# Mutating a nanobody against a kiwifruit phosphatase

The target is probable protein phosphatase 2C 8 isoform X1 from Actinidia eriantha.

Target sequence: MRACFSKMDEEVNGSSGGGSDGKRKTVGSTTVLVVMGKEEVVVANCGVSRVVLGRGGVAVPLSEDHKPYRLDERERVEAIGGWITNRYGSDCLGGLGTSRSIAQIQYGAGHQHLKPYMICEPEVTVSKRTESDNFLIIVSDGLWDVVSNEVACDVVTKCFEEKLRKGFAEGKAAAEAASMLAGLALCKGSKDNISVIVVELSKAS

Starting nanobody, numbered sequentially rather than by an antibody scheme: EVQLVESGGGLVQAGGSLRLSCVASGITVETSDLAWYRQPPGNERDWVATILSSIIVYADSVKGRFTVSRDNAKNTLYLQMNSLEPEDTATYYCWDVRRQIWGQGTLVTVSS

Here is the predicted structure of the unmutated complex.
Amino acid sequence: MRACFSKMDEEVNGSSGGGSDGKRKTVGSTTVLVVMGKEEVVVANCGVSRVVLGRGGVAVPLSEDHKPYRLDERERVEAIGGWITNRYGSDCLGGLGTSRSIAQIQYGAGHQHLKPYMICEPEVTVSKRTESDNFLIIVSDGLWDVVSNEVACDVVTKCFEEKLRKGFAEGKAAAEAASMLAGLALCKGSKDNISVIVVELSKAS
Amino acid sequence: EVQLVESGGGLVQAGGSLRLSCVASGITVETSDLAWYRQPPGNERDWVATILSSIIVYADSVKGRFTVSRDNAKNTLYLQMNSLEPEDTATYYCWDVRRQIWGQGTLVTVSS
């Protein structure tokens, strides 16, 4: 998993931008990968997206966001001479709300000053699956800034319970839950674009 | 055209109750995602509660005192406000989540 993220960072940073202009164009991104096995869930996170597992009505986080205010991230940055600023009530590393991302090289920009402080190394978690594992919620930080893990899990759980009563097609319940979470984030004042993925975890039969 | 019209605001003493109504046209309240907001005098608009299908989420400051419900026959969303405090003084708005449409608001004043 870590070697894969490092290789992706190298390939994106090494690839040519569009066509004939001769300048490299790379856009930094935050990335989360989820690999579902029969017995395990593997989550690799680089950035501020988050994965939350619904397990028997309990929200179980499977990743921890790479926020500049996170103590170990702050200590890492400060140990090499960087600093975290607070802008508009949010802690930032170089004006960004993340301490890690993939391929943070911007076209014609001074953002290369972020390189030693902002890293692409993923944090990898391996969790054993249980029969109580009902769903995954995979979302950008736009949701998580305004909605707790517990509230998000409760919304998805209640949506899936309605599926049982109303006979929803399996995929439609997950899509409806994702739509509800996006709507709730909007109501609570999220200003960021939000990507929401809800994955229903089926039992073997 | 979607319209949301709030009513039921007024003057009430602390500890009292009011029920606000939001009458909708151009949408169906039963199937819509709707929210209540309030704007205290001189302050920004604060989220109060959201109803998503059958799921209702409340702000911590109103949980246990305020209740959201629908009357589908009247195409109306309600906000029942109990145990009112002077800090609940605000203009209350109804909001259509998906269409991002506000009502015009109804003023609630809670006197001590």

Every structure and binding outcome here is a prediction, with no laboratory measurement behind it.

## Step 1: Val57 to Leu

Val57, in the binder's CDR2 loop, rests against the target's Leu184. What verdict would you give a mutation to leucine?

Unfavourable: predicted binding goes down, and the starting sequence remains the working design. No reliable bound structure emerges, so we can only infer that the longer side chain fits poorly here.

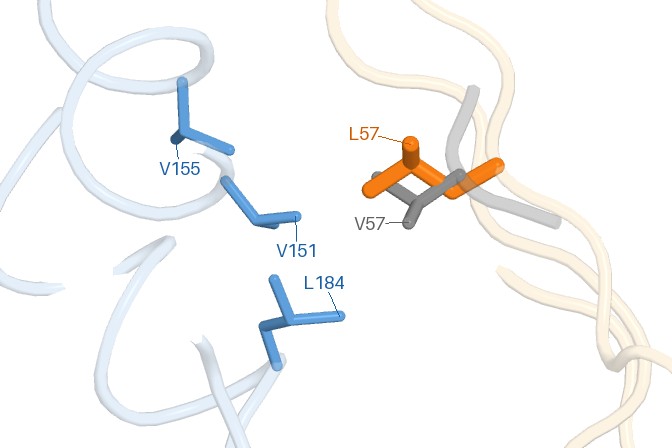
Val57 to Leu near the target's Val151, Val155 and Leu184, with the old side chain gray, the new one orange and target residues blue. In every panel, a dashed line is a polar contact in that particular model; the discussion ignores those that don't recur across predictions.

## Step 2: Arg98 to Asp

The binder's Arg98, in CDR3, hydrogen-bonds to the target's Ser179. True or false: reversing its charge with aspartate changes predicted binding very little.

True, and the working design keeps arginine. Aspartate makes no lasting contact with the target, which suggests that the hydrogen bond contributes little.

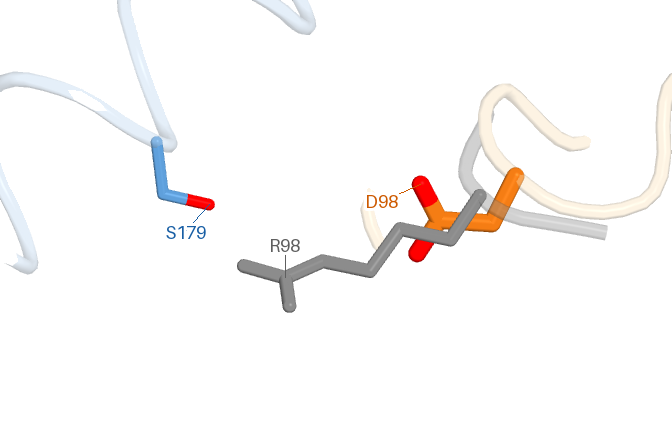
Arg98 to Asp beside the target's Ser179.

## Step 3: Ile55 to Ala

Ile55 in CDR2 nestles among the target's helical residues Val155, Lys158, Cys159 and Met180. What happens to target engagement when it shrinks to alanine?

Engagement is predicted to weaken, so isoleucine stays. The complex cannot be modelled with confidence, but alanine's lone methyl group is probably too small to cover this largely nonpolar patch.

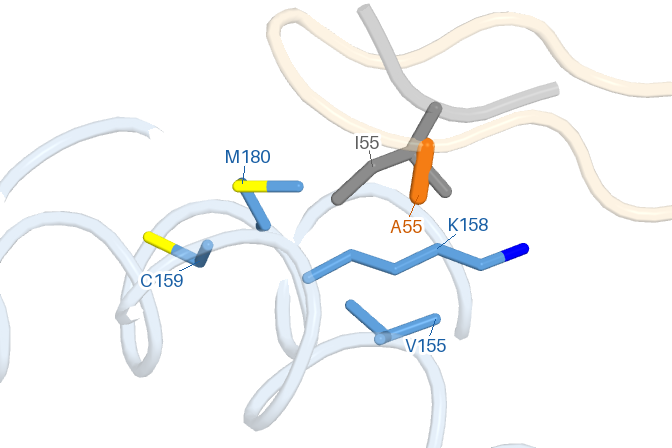
Ile55 to Ala among the target's Val155, Lys158, Cys159 and Met180.

## Step 4: Val57 to Ile and Val97 to Gln

The binder's Val57 touches the target's Leu184, while Val97 in CDR3 lies against the target's Gly183 and Cys187. Gain, loss or no change from isoleucine at 57 and glutamine at 97?

A large predicted loss, and neither mutation is kept. There is no trustworthy structure to inspect. Extra bulk at 57, a polar amide on a nonpolar surface at 97, or both could be responsible.

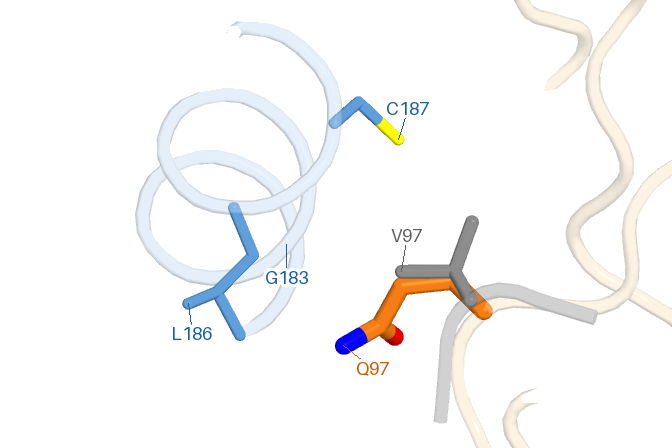
Val97 to Gln with the target's Gly183, Leu186 and Cys187.

## Step 5: Ser54 to Phe and Ile55 to Val

In CDR2, Ser54 hydrogen-bonds to the target's Glu162, and Ile55 covers the patch around the target's Val155. How would you judge phenylalanine at 54 with valine at 55?

Favourable: predicted binding goes up, and both mutations enter the working design. Phe54 gives up the hydrogen bond and lies against the target's Cys159, Glu162 and Met180. Val55 keeps the target's Val155, Lys158 and Met180 but lets go of Cys159.

Elsewhere, the binder's Leu52 reaches the target's Gly183, while framework residues Tyr37 and Trp47 stop packing against the target's Cys187. The new ring plausibly buries more nonpolar surface, though the two mutations cannot be credited separately.

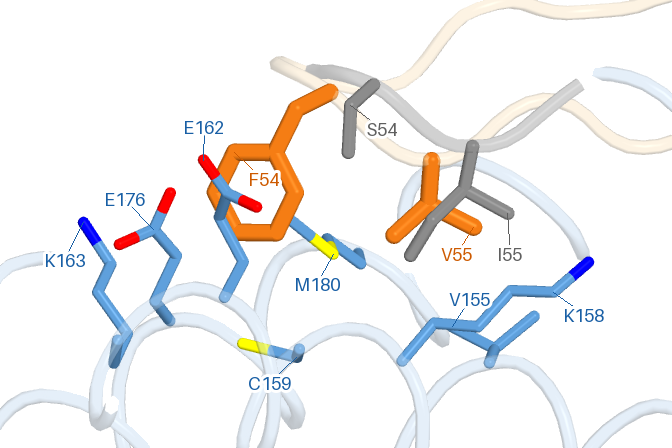
Ser54 to Phe and Ile55 to Val near the target's Val155, Lys158, Cys159, Glu162 and Met180.

## Step 6: Arg98 to Pro

The binder's Arg98 now hydrogen-bonds to both the side chain and backbone of the target's Ser179. True or false: proline here leaves predicted binding about the same.

False: it deteriorates, and proline is dropped. Pro98 has no stable target contact, but neither did the tolerated aspartate. The likelier cost is proline's rigid backbone, which could distort CDR3.

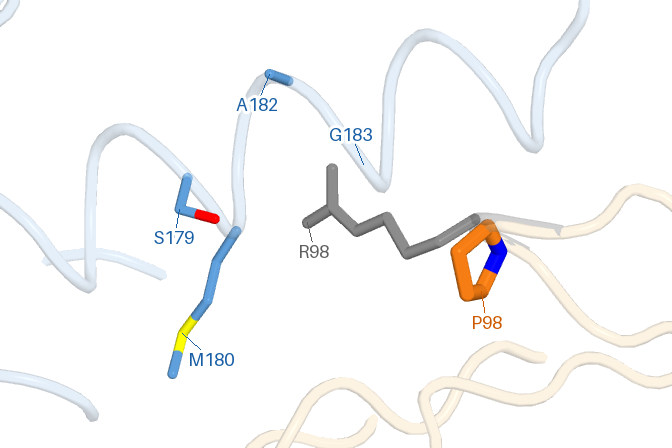
Arg98 to Pro beside the target's Ser179, Met180, Ala182 and Gly183.

## Step 7: Phe54 to Asn and Arg98 to Gln

The binder's Phe54 leans on the target's Cys159, Glu162 and Met180, and its Arg98 bonds to the target's Ser179. What do you expect for engagement with asparagine at 54 and glutamine at 98?

Much weaker engagement is predicted, so the working design stands. No dependable binding pose appears. Since position 98 has already tolerated aspartate, losing the ring at 54 is the stronger suspect.

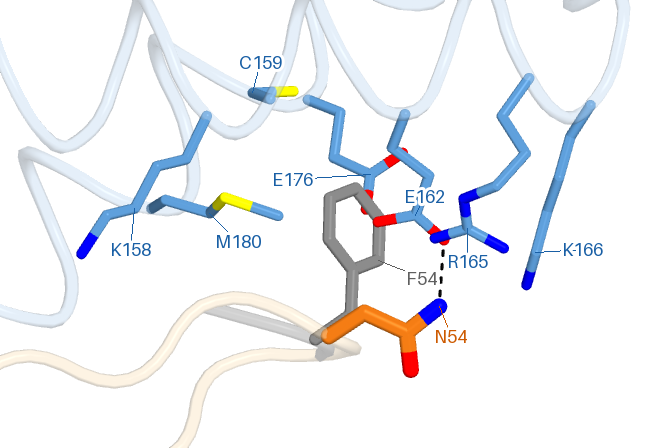
Phe54 to Asn near the target's Cys159, Glu162, Glu176 and Met180.

## Step 8: Phe54 to Glu and Arg98 to Leu

Here the binder's ring beside the target's Glu162 becomes glutamate, and the arginine bonded to the target's Ser179 becomes leucine. Gain, loss or no change?

A large loss in computed binding, and both mutations are discarded. The binder's placement is uncertain. Glutamate would remove aromatic packing and bring a negative charge near the target's Glu162 and Glu176, although leucine may add to the damage.

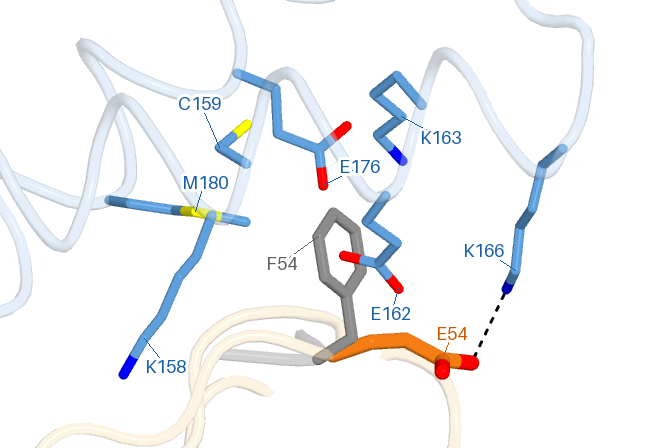
Phe54 to Glu near the target's Lys158, Glu162, Glu176 and Met180.

## Step 9: Ser53 to Trp and Phe54 to Tyr

Ser53 in CDR2 only grazes the target's Glu176 and Met180, while its neighbour Phe54 covers the target's Cys159, Glu162 and Met180. What is your verdict on tryptophan at 53 with tyrosine at 54?

Strongly unfavourable: predicted binding falls sharply, and the pair is rejected. Trp53 meets the target's Glu162, Phe168 and Met180. Tyr54 retains the old ring's contacts and hydrogen-bonds to the backbone of the target's Cys159. These contacts do not explain the loss, though adjacent bulky rings might strain the loop.

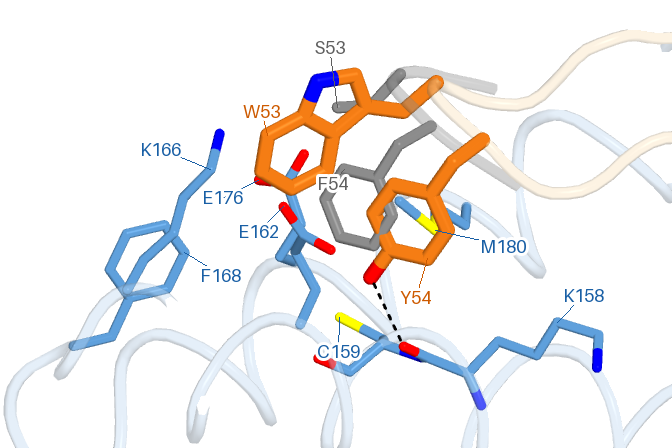
Ser53 to Trp and Phe54 to Tyr with the target's Cys159, Glu162, Phe168 and Met180.

## Step 10: Phe54 to Asn and Arg98 to Lys

Asparagine replaces the binder's ring over the target's Cys159, Glu162 and Met180, and lysine replaces the arginine bonded to the target's Ser179. True or false: predicted binding hardly moves.

False: it worsens, and the working design is unchanged. Asn54 touches and hydrogen-bonds to the target's Glu162 alone, while Lys98 finds no steady partner. The binder's Trp47 regains the target's Cys187, but its Leu52 leaves the target's Gly183. A hydrogen bond seems a poor substitute for the ring's packing, though lysine's share is unknown.

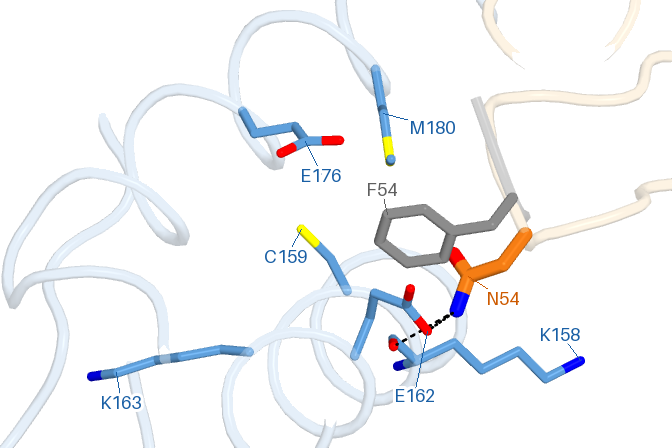
Phe54 to Asn beside the target's Cys159, Glu162 and Met180.

## Step 11: Thr50 to Tyr and Val57 to Leu

In CDR2, Thr50 contacts the target's Cys187 and Val57 contacts the target's Leu184. How will engagement respond to tyrosine at 50 and leucine at 57?

It is predicted to weaken, so neither is carried forward. Tyr50 spreads across the target's Met180, Gly183 and Cys187, and Leu57 shifts to the target's Val155 and Met180.

The binder's Phe54 trades the target's Cys159 and Met180 for Phe168. Its Leu52 loses the target's Gly183, while its Tyr37 regains packing with the target's Cys187. The added bulk appears to displace useful neighbours.

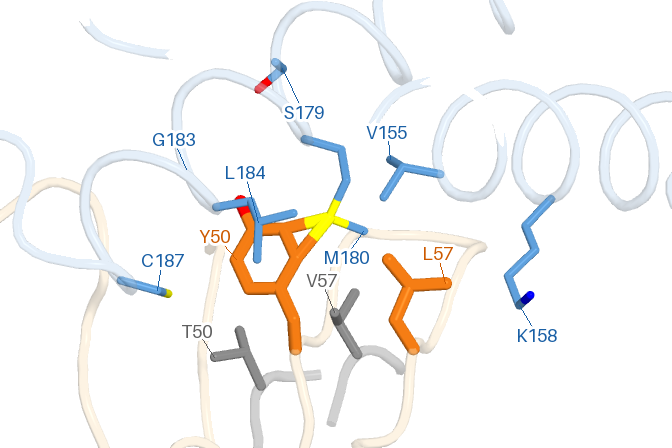
Thr50 to Tyr and Val57 to Leu with the target's Val155, Met180, Gly183, Leu184 and Cys187.

## Step 12: Val55 to Tyr

The binder's Val55 sits against the target's Val155, Lys158 and Met180. Does tyrosine bring a gain, a loss or no change?

A predicted loss, and valine stays. Tyr55 hydrogen-bonds to the target's Asp154 and still touches Val155 and Met180. The target's Lys158 now meets the binder's Phe54 instead, and the binder's Val57 comes away from the target's Leu184. The ring is probably too large to let the loop settle.

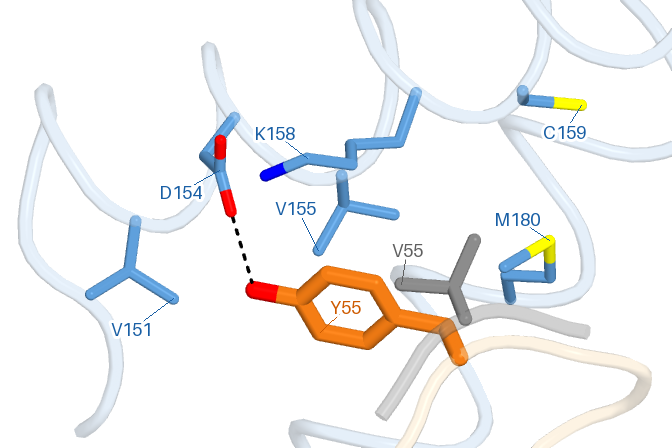
Val55 to Tyr among the target's Asp154, Val155, Lys158 and Met180.

## Step 13: Leu52 to Phe

Leu52 in CDR2 lies over the target's Met180 and Gly183. What verdict does phenylalanine earn?

Favourable: predicted binding rises, and Phe52 joins the working design. It keeps both contacts and adds the target's Leu184. The binder's Trp47 also reaches that leucine, and its Tyr37 packs against the target's Cys187 again. Glycine has no side chain, so it likely leaves a shallow hollow on the helix that a flat ring fills well.

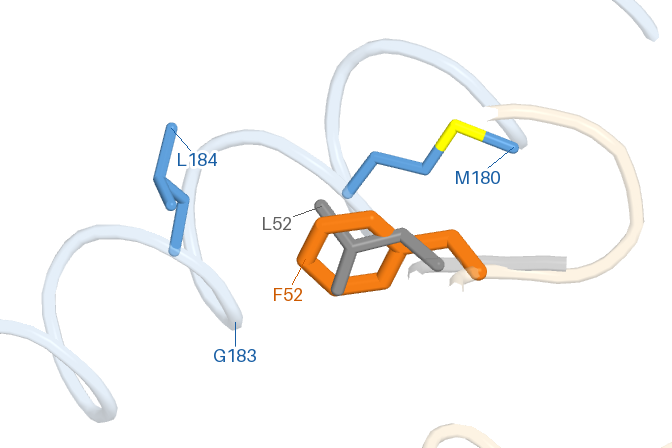
Leu52 to Phe with the target's Met180, Gly183 and Leu184.

## Step 14: Val55 to Glu and Trp95 to Tyr

The binder's Val55 contacts the target's Val155, Lys158 and Met180, and Trp95 in CDR3 covers the target's Leu186 and Cys187. True or false: glutamate at 55 with tyrosine at 95 makes little difference.

False: predicted binding deteriorates greatly, and both are dropped. Glu55 forms a salt bridge with the target's Lys158 and keeps Met180, but loses Val155. Tyr95 holds no consistent contact, although the binder's Trp47 picks up the target's Cys187. Lost nonpolar packing at either mutated position may outweigh the salt bridge.

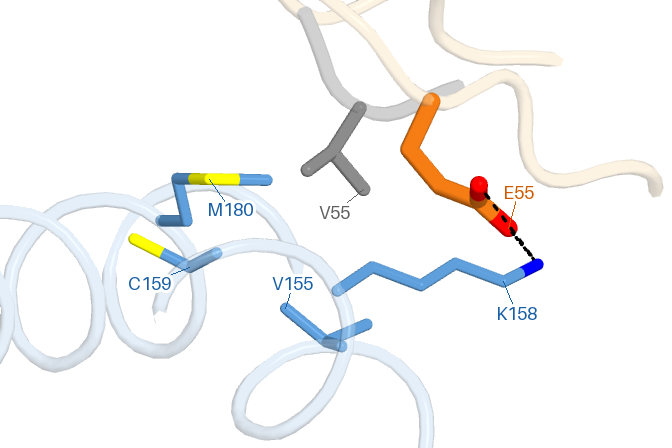
Val55 to Glu among the target's Val155, Lys158, Cys159 and Met180.

## Step 15: Phe54 to Tyr and Arg98 to Gln

The binder's Phe54 now touches the target's Cys159, Glu162, Phe168 and Met180, and its Arg98 hydrogen-bonds to the target's Ser179. What do you predict for engagement with tyrosine at 54 and glutamine at 98?

Stronger engagement is predicted, and both mutations are kept. Tyr54 preserves the ring's contacts and adds packing and a hydrogen bond with the target's Glu176. Gln98 has no persistent partner.

Tyrosine's hydroxyl is a plausible source of the gain, though it is not tested alone. In hindsight, the loss in step 9 probably comes from Trp53 or from combining the two rings.

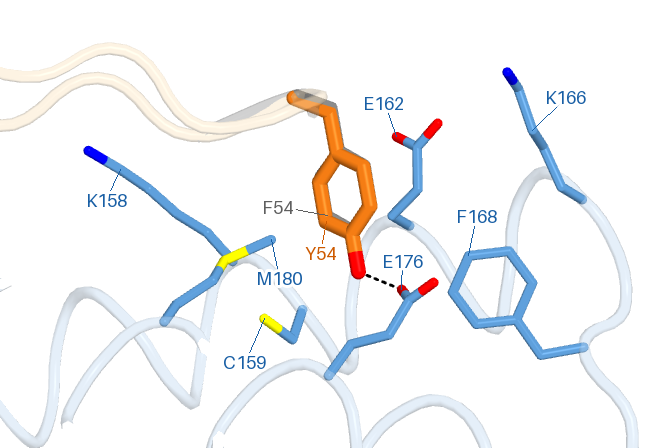
Phe54 to Tyr with the target's Cys159, Glu162, Phe168, Glu176 and Met180.

## The final design

The best design carries Leu52 to Phe, Ser54 to Tyr, Ile55 to Val and Arg98 to Gln. It is predicted to bind far better than the starting nanobody, and its interface is modelled with confidence.

Final sequence: EVQLVESGGGLVQAGGSLRLSCVASGITVETSDLAWYRQPPGNERDWVATIFSYVIVYADSVKGRFTVSRDNAKNTLYLQMNSLEPEDTATYYCWDVQRQIWGQGTLVTVSS

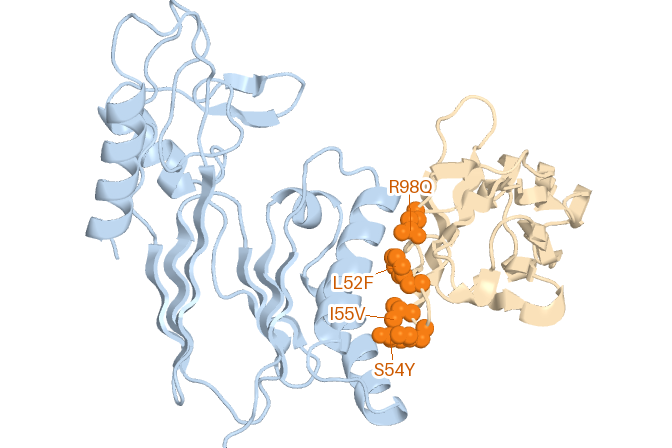
The final complex, with the target pale blue, the binder pale orange and side chains that differ from the start as orange spheres.

## What this target wants from a binder

The predictions favour close, mostly nonpolar packing on the target's helices, especially around Met180, Leu184 and Cys187. In the binder's CDR2, that means phenylalanine at 52 over the target's Gly183, and an aromatic ring at 54, where tyrosine can also bond to the target's Glu176. Compact branched side chains suit the rest: valine or isoleucine at 55, and valine at 57.

The binder's Tyr37, Trp47, Thr50, Trp95 and Val97 surround the target's Cys187, with Tyr37 hydrogen-bonding to its backbone. None is mutated alone, so keeping them is a cautious default. Position 98 seems to need neither a positive charge nor a target contact, but proline there is disfavoured.

The predictions also argue against replacing the ring at 54 with a smaller polar or acidic side chain, putting alanine or tyrosine at 55, or enlarging 57. Bulky rings at 50 and 53 appear only in losing pairs. On this surface, a new hydrogen bond or salt bridge looks useful only when the surrounding packing survives.